Fitting an antibody to a BrnT family toxin

The starting design is an antibody Fv that sits against a bacterial BrnT family toxin, using all three binding loops (CDRs) of its heavy chain (HC) and the third loop of its light chain (LC). Every structure here is modeled, and every verdict on binding is a prediction drawn from the modeled interface rather than a measurement.

Target sequence: MRYDFEWDPVKAKQNLRKHTISFQRAATIFRDPYMVSIFDEEHDETEERWVTIGIDEHHILLVVSHTFRQYSETTCTIRIISARKATTRERKQYEEGNS

Starting design: VH: EVQLVQSGAEVKKPGSSVKVSCKASGGSLSDYPLSWVRQAPGQGLEWMGVISPINGNKNYAQKFQGRVTITADESTSTAYMELSSLRSEDTAVYYCARDEDNSRALAYWGQGTLVTVSS VL: NFMLTQPHSVSESPGKTVTISCTRSSGDIGSNKVQWYQQRPGSAPTTVIYENNKRFSGVPDRFSGSIDSSSNSASLTISGLKTEDEADYYCQSFDYGLLSMVFGGGTKLTVL

Modelled complex:
């Protein structure tokens, strides 16, 4: 699966100020072979909304809120909405996997 | 029951490449990560890298970065490990091994593939 | 970024109890789950213990795993030792920073 990333520059600046995490950095969690994605049921849009938990390039566990839209069997677009450090509960969820 | 079946033993010359296959018998590759681990004669286990079959995300041990390529083909339920620029110290048994439930444990192991690198 | 250190060999008599240690070089042993694998000569490894202390399917209850914060180590304990337990044993943990598996160097268990 190839991921094309996009985001609103205003939201990216707000997130960096609030959480000290750039969306460029947040995008790197999608390279984590152990990332966990949780579907968020959206009622009003054609794009799926997700929360993904994964380790970034700086070895920090992040929680990234994003959309998902698939073009083809092998290509999708992810729009990053927010990114922050994981809580202790979220870290436990990531470490336990799907059990 | 999941069984991982690897390709047969290979003899290679220094400077060449080897590609070892690992097929999940009786089904598809798991949604869970698959690792490659090697063991030189008389030595311990050495982790080489991992692939997620769902999204193709990969990570390699630093020692093998630039020489190893791990791939997966869901349509054939087969994972591959290719090691290039072979040296005599690459002589080892190469195992594929699969996580279950994203536990970061290697629950199921292939039978191993002996790769001998000699002139 | 840590290493796992095991003794090179241990030995004990049939019927006795043996403990194989796995010491973590940096960070807390409890931060990352520890697995144990058995490898008999000429065979692929098999899983004995996962997630510190859970036995894999088909593993006898005389095998147990534990962790100890004071020594920063994990242990595999085999009670009622049998000659078929003679094998190499490896501990393994996961380094979340490197997204990598870390193996101990292995311990050869001899049953005398």
């Amino acid at each position: 699966m190839r991921y094309d990333f996009e985001w609103d520059p205003v939201k990216a600046k707000q997130n960096l100020r609030k959480h000290t995490i750039s969306f460029q950095r947040a995008a790197t969690i999608f390279r984590d072979p152990y990332m966990v994605s949780i579907f968020d049921e959206e009622h009003d849009e054609t794009e799926e909304r997700w929360v993904t938990i994964g380790i970034d390039e700086h070895h920090i566990l992040l929680v990234v809120s994003h959309t998902f839209r698939q073009y083809s069997e092998t290509t999708c677009t992810i729009r990053i909405i927010s990114a922050r450090k994981a809580t202790t509960r979220e870290r436990k969820q990531y470490e336990e996997g799907n059990s | 029951e999941v069984q991982l079946v690897q390709s047969g033993a290979e003899v290679k010359k220094p400077g060449s490449s080897v590609k070892v296959s690992c097929k999940a018998s009786g089904g598809s590759l798991s949604d869970y990560p698959l690792s490659w681990v090697r063991q030189a004669p008389g030595q311990g286990l050495e982790w080489m890298g991992v692939i997620s079959p769902i999204n193709g995300n990969k990570n390699y041990a630093q020692k093998f970065q630039g020489r190893v390529t791990i791939t997966a083909d869901e349509s054939t339920s087969t994972a591959y490990m290719e090691l290039s620029s072979l040296r005599s110290e690459d002589t080892a048994v190469y195992y594929c091994a699969r996580d279950e439930d994203n536990s970061r444990a290697l629950a199921y192991w292939g039978q191993g593939t002996l790769v001998t690198v000699s002139s | 970024n840590f290493m796992l250190t095991q003794p090179h060999s241990v030995s004990e008599s049939p019927g006795k109890t043996v403990t194989i240690s796995c010491t973590r070089s940096s960070g807390d042993i409890g931060s990352n789950k520890v697995q144990w694998y058995q490898q008999r000569p000429g065979s692929a490894p098999t899983t004995v213990i996962y997630e510190n202390n859970k036995r894999f399917s088909g593993v006898p209850d005389r095998f147990s795993g534990s962790i100890d914060s004071s020594s920063n180590s994990a242990s595999l304990t085999i009670s009622g030792l049998k000659t078929e337990d003679e094998a190499d044993y490896y501990c393994q943990s996961f380094d979340y920073g490197l997204l990598s598996m870390v193996f101990g160097g292995g311990t050869k268990l001899t049953v005398l």

Numbering runs sequentially along each chain. The interface centers on a target loop containing D32, P33 and Y34. CDR-H2 covers target P33, while HC P33, HC R104 and LC F94 gather around target Y34. CDR-L3 also reaches the target's strand residues I55 and H59 and its helix residues Y94 and E95.

Each mutant is compared with the parent sequence, the best design so far. Its mutations are carried forward only if it ranks better.

Q: What happens when HC P33V, HC V50Y, HC R104Y and LC L98S are combined? HC P33 rests against target Y34, and HC V50 against target P33. HC R104 contacts target Y34 and Y94 and hydrogen-bonds to the latter's backbone, while LC L98 grazes target H59.

A: The mutant ranks worse and cannot be placed reliably on the target. Crowding or loss of the arginine's hydrogen bond could be responsible, but no single mutation can be blamed.

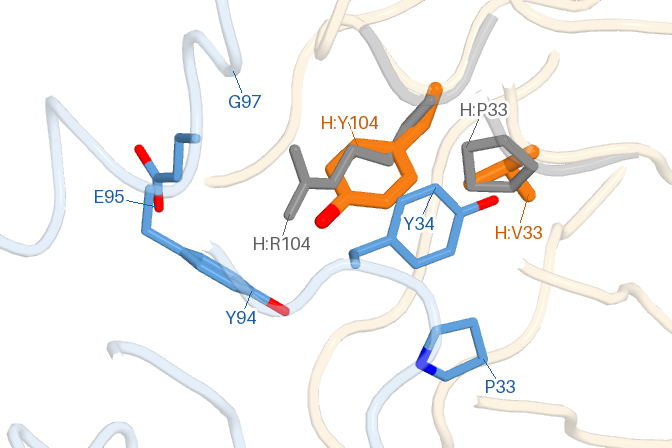
HC R104Y and HC P33V, laid onto the parent's pose near target P33, Y34 and Y94, with old side chains gray, new ones orange and target residues blue. These views use one predicted model apiece and draw its polar contacts as dashes; the text follows the consensus of the predictions, so the two can differ.

Q: How does HC N57Y fare? The asparagine hydrogen-bonds to the backbone of target F30 and D32 and lies along target R31, D32 and P33.

A: It is disfavored by the calculation, and its pose is uncertain. A compact amide suits exposed backbone, and tyrosine probably cannot reproduce that geometry.

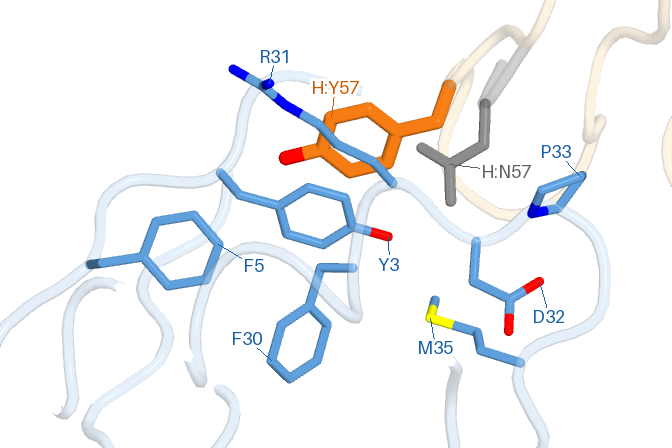
HC N57Y beside target F30, R31, D32 and P33.

Q: What about HC V50A, which trims a valine resting on target P33?

A: This is a poorer predicted binder, with no dependable pose. Alanine may be too short to keep the nonpolar contact with the proline ring.

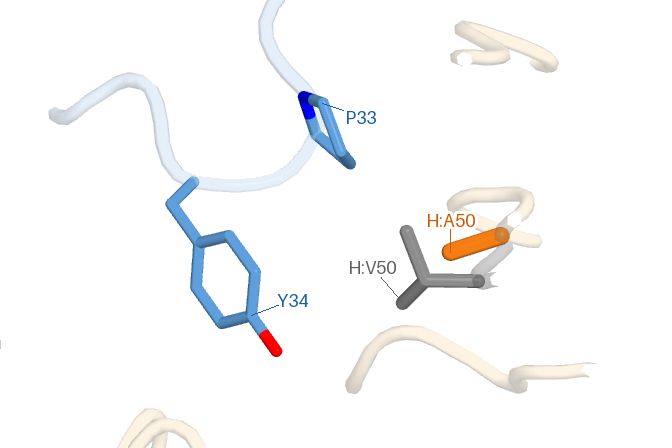
HC V50A with target P33 and Y34.

Q: HC N102, in CDR-H3, skims target Y34, V36, E95, G97 and N98. What does HC N102I do?

A: It is predicted to be neutral, so the parent sequence stays. Isoleucine brushes target E95 and E96, while HC V50 gains contact with target Y34 and HC N59 with target P33. The new side chain seems to find little surface to bury.

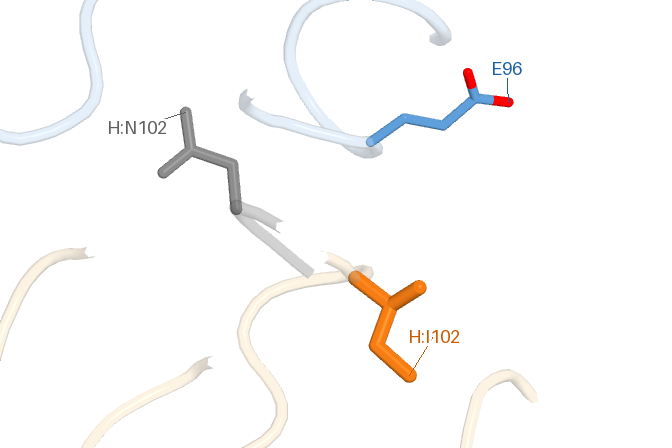
HC N102I near target E96, with the old binder laid onto the new pose.

Q: What follows from LC L99F, at a CDR-L3 leucine that meets target D32 and I55?

A: The mutation is predicted to be harmful, and the model settles on no clear placement. Both residues are hydrophobic, so the ring's size or shape is the likelier problem.

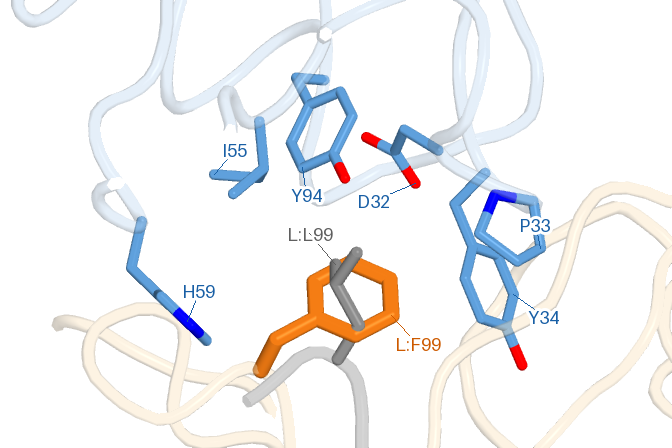
LC L99F among target D32, P33, Y34 and I55.

Q: How do HC N57R and LC G97T do together? HC N57 bonds to the backbone of target F30 and D32, and the backbone of LC G97 bonds to target H59.

A: The pair ranks worse, without a trustworthy pose. Losing the asparagine again is a plausible cause, though threonine could also strain a loop shaped around glycine.

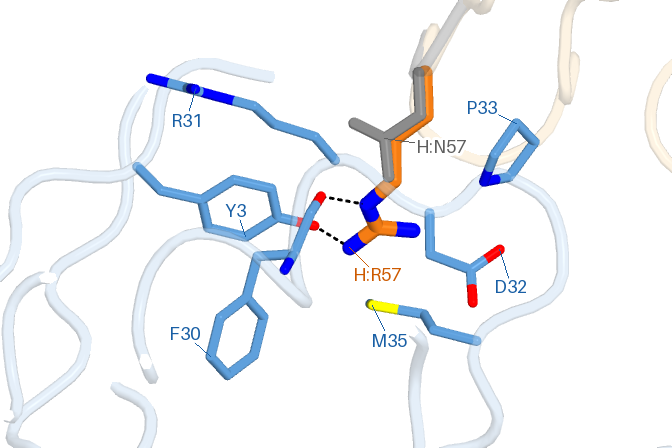
HC N57R beside target F30, R31, D32 and P33.

Q: HC S52 lies against target P33. What is the effect of HC S52D?

A: The calculation disfavors it and leaves the binding geometry unresolved. A charge next to proline probably gives up water without gaining a partner.

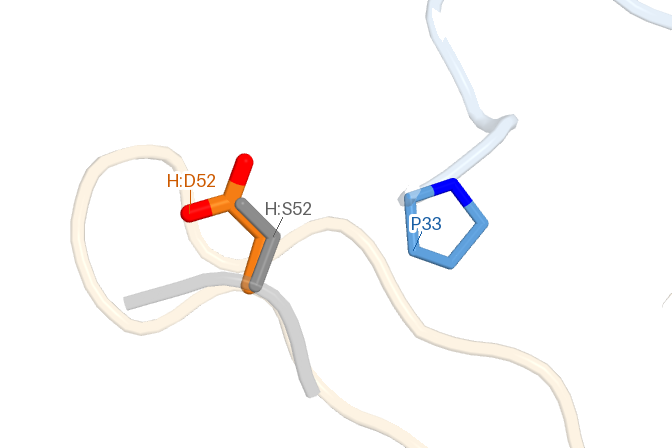
HC S52D next to target P33.

Q: And HC K58V, where the lysine only brushes target R31 and P33?

A: It ranks about the same and is not kept. Valine makes the same faint contacts, HC V50 gains target Y34, and HC N57 stops packing against target D32. This peripheral side chain appears to contribute little.

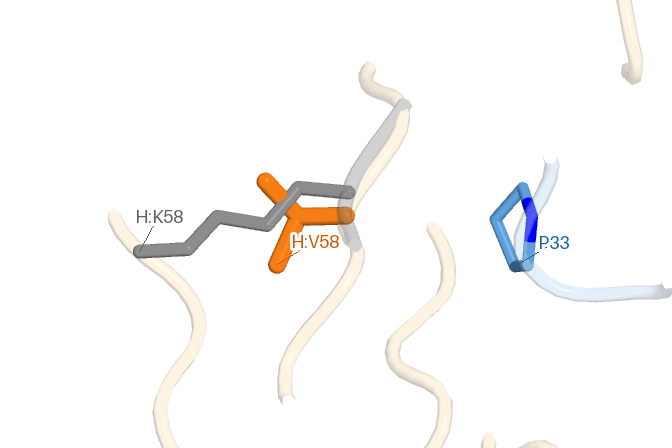
HC K58V near target P33.

Q: What comes of pairing LC F56P with LC L99I? LC F56, in CDR-L2, has no lasting contact with the target, while LC L99 meets target D32 and I55.

A: The mutant ranks better and becomes the parent sequence. Isoleucine keeps those contacts and adds target P33 and Y34, and HC V50 also reaches target Y34. Branching nearer the backbone may suit this loop. The proline stays off the interface, but an indirect contribution cannot be excluded.

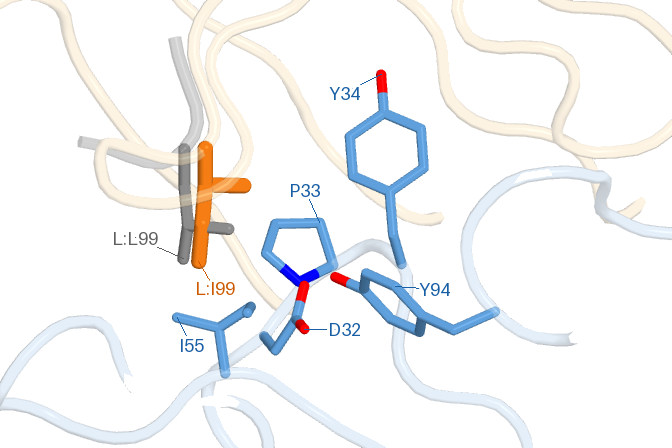
LC L99I among target D32, P33, Y34 and I55.

Q: What about HC S52V with HC R104F? The serine touches target P33, and the arginine lies against target Y34 and Y94, bonding to the Y94 backbone.

A: This is a far poorer predicted binder, with no reliable pose. Phenylalanine's side chain cannot donate a hydrogen bond, which may matter, but the valine's share is unknown.

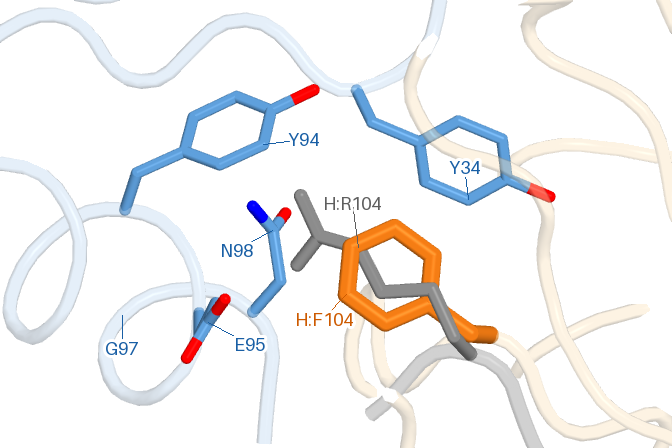
HC R104F with target Y34, Y94 and E95.

Q: In the current parent, HC D101 makes a backbone-to-backbone hydrogen bond with target N98. How does HC D101G fare?

A: It is predicted to be harmless, and the parent is unchanged. Glycine loses that bond and skims target E95, E96 and G97. HC D99 gains a hydrogen bond to target Y34, while packing is lost between HC R104 and target Y94 and between LC I99 and target P33. These shifts may cancel.

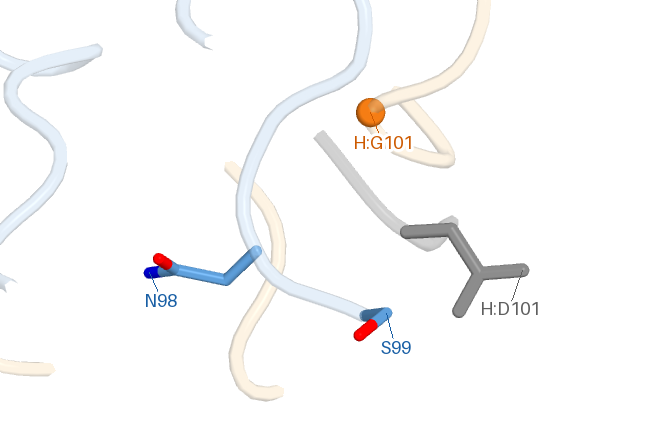
HC D101G near target N98 and S99.

Q: What does HC R104S do alone, replacing the arginine that spans target Y34 and Y94?

A: It is predicted to be strongly deleterious, and no convincing pose emerges. Serine presumably lacks the reach to touch both tyrosines and bond to the target backbone.

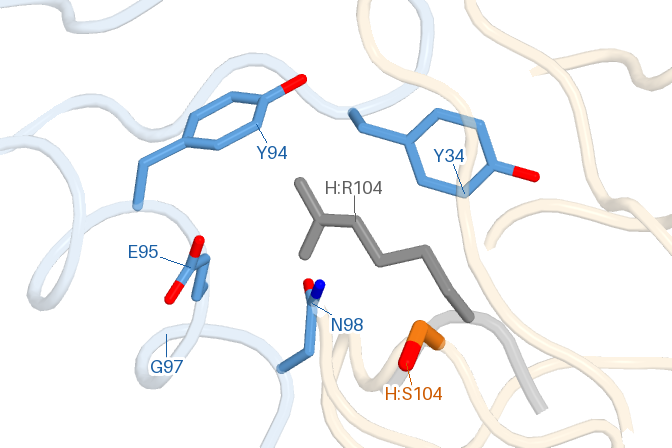
HC R104S with target Y34, Y94 and E95.

Q: HC Y32, in CDR-H1, grazes target N98. What happens with HC Y32D?

A: It is favored by the calculation and carried forward. The aspartate makes no persistent target contact. Elsewhere, LC L98 settles against target H59 and LC Y96 loses target Y94. These contacts do not clearly explain the gain.

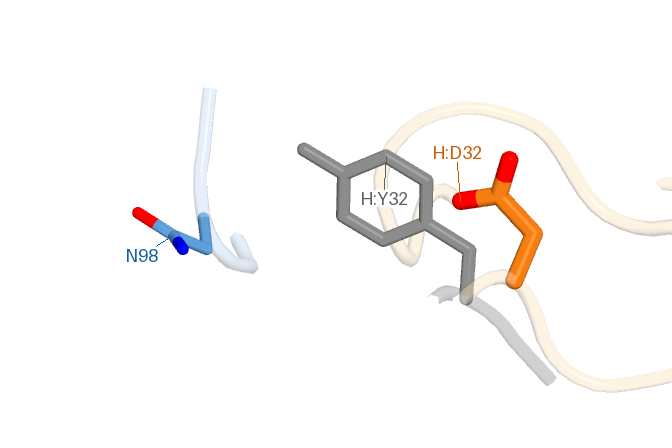
HC Y32D near target N98.

Q: How about LC S31Y, at a CDR-L1 serine in faint contact with target E95?

A: The mutant ranks worse. Tyrosine touches target E95 just as lightly, and LC Y96 regains target Y94, so the contacts offer no evident reason.

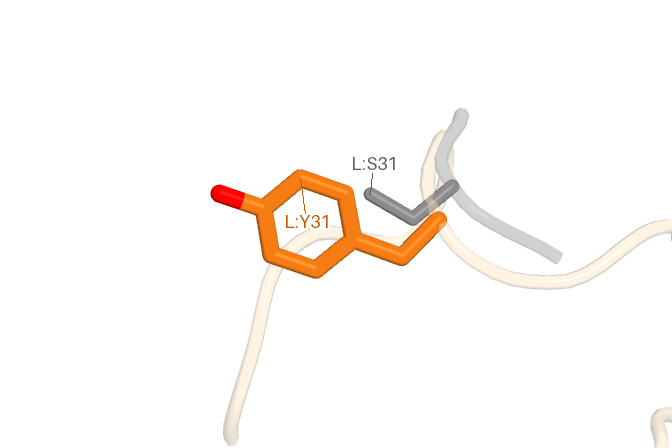
LC S31Y, with no target residue close enough to be drawn.

Q: LC M101 just reaches target Y34. What does LC M101L change?

A: It is predicted to be harmful. Leucine keeps the faint contact, and new hydrogen bonds link HC N102 and HC R104 to the target Y34 backbone and LC N32 to target E95. However, HC N57 loses its bond and packing with target D32, and LC Y96 loses target E95. The losses may outweigh the gains.

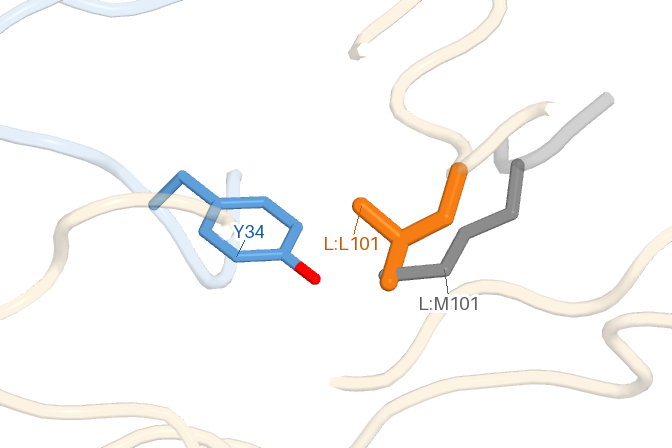
LC M101L beside target Y34.

Q: What is the result of HC S52M, at the serine against target P33?

A: This is a better predicted binder and the new parent sequence. Methionine contacts the same proline, and its flexible, nonpolar chain probably covers the ring better than serine or a charged aspartate.

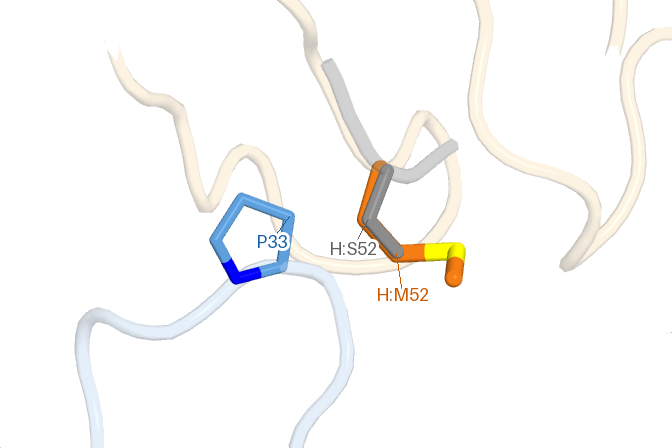
HC S52M next to target P33.

Q: How do HC D31N, HC N102S, LC N32S and LC G97S fare together? HC D31 and LC N32 have no stable target contacts, HC N102 skims target Y34, G97 and N98, and the LC G97 backbone bonds to target H59.

A: The set is predicted to be beneficial, and all four are kept. HC S102 now sits against target Y34, and LC S97 adds packing against target H59 while keeping its bond. The other two remain out of contact. Snug fits by the two interface serines are a plausible reason, though neither is tested alone.

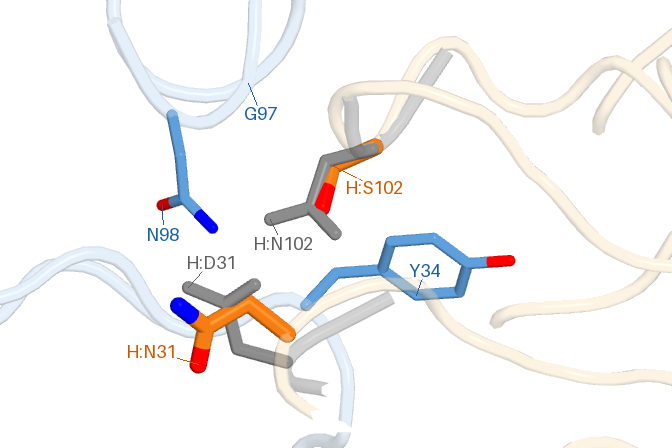
HC N102S and HC D31N with target Y34, G97 and N98.

Q: What about HC K58T with LC K33L? HC K58 brushes target R31 and P33, while LC K33 makes no consistent contact.

A: The calculation disfavors the pair. Contacts at both positions are unchanged, but HC N57 loses its hydrogen bond and packing with target D32. That may explain the result, and either mutation could be the source.

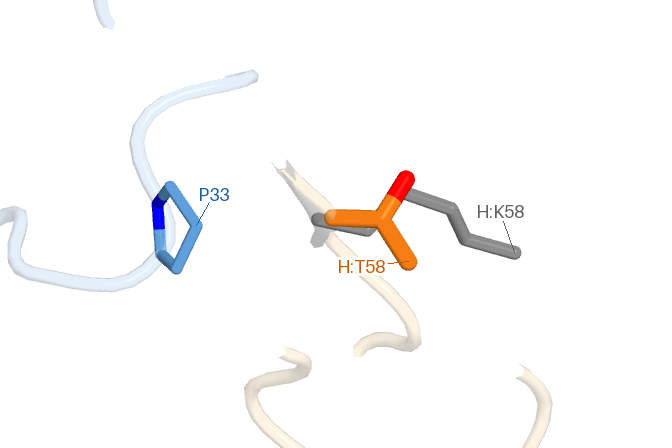
HC K58T near target P33.

The best design carries HC D31N, Y32D, S52M and N102S with LC N32S, F56P, G97S and L99I. It ranks far better than the start, and its interface is predicted with confidence.

Final design: VH: EVQLVQSGAEVKKPGSSVKVSCKASGGSLSNDPLSWVRQAPGQGLEWMGVIMPINGNKNYAQKFQGRVTITADESTSTAYMELSSLRSEDTAVYYCARDEDSSRALAYWGQGTLVTVSS VL: NFMLTQPHSVSESPGKTVTISCTRSSGDIGSSKVQWYQQRPGSAPTTVIYENNKRPSGVPDRFSGSIDSSSNSASLTISGLKTEDEADYYCQSFDYSLISMVFGGGTKLTVL

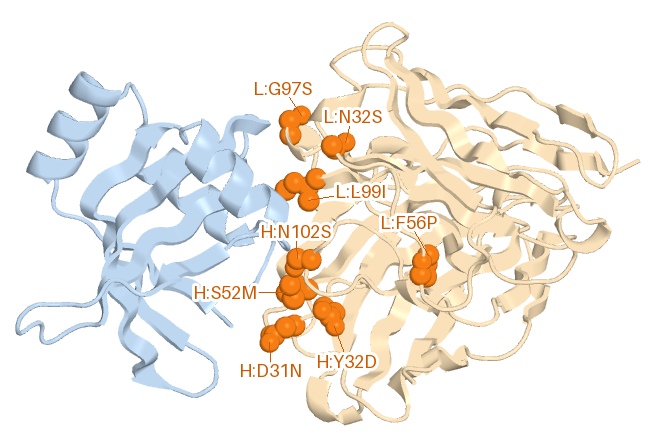
The final complex, with the target pale blue, the binder pale orange and side chains that differ from the start as orange spheres.

Against this target, the predictions favor close, mostly nonpolar packing around its P33 and Y34. That means valine at HC 50, methionine at HC 52 and probably isoleucine at LC 99, supported by HC P33, HC N59 and LC F94. Small serines at HC 102 and LC 97, favored as part of a group, fit against target Y34 and H59 respectively. LC L98 also meets target H59, and LC Y96 covers target Y94 and E95.

The predictions also favor keeping the polar side chains that grip the target's backbone: asparagine at HC 57 for target F30 and D32, and arginine at HC 104 for target Y94. Every mutant that replaces either ranks worse, as do those that indirectly break the hydrogen bond from HC N57 to target D32. The other changes they argue against are a negative charge at HC 52, alanine at HC 50, a bulky ring at LC 99 or LC 31, and leucine at LC 101.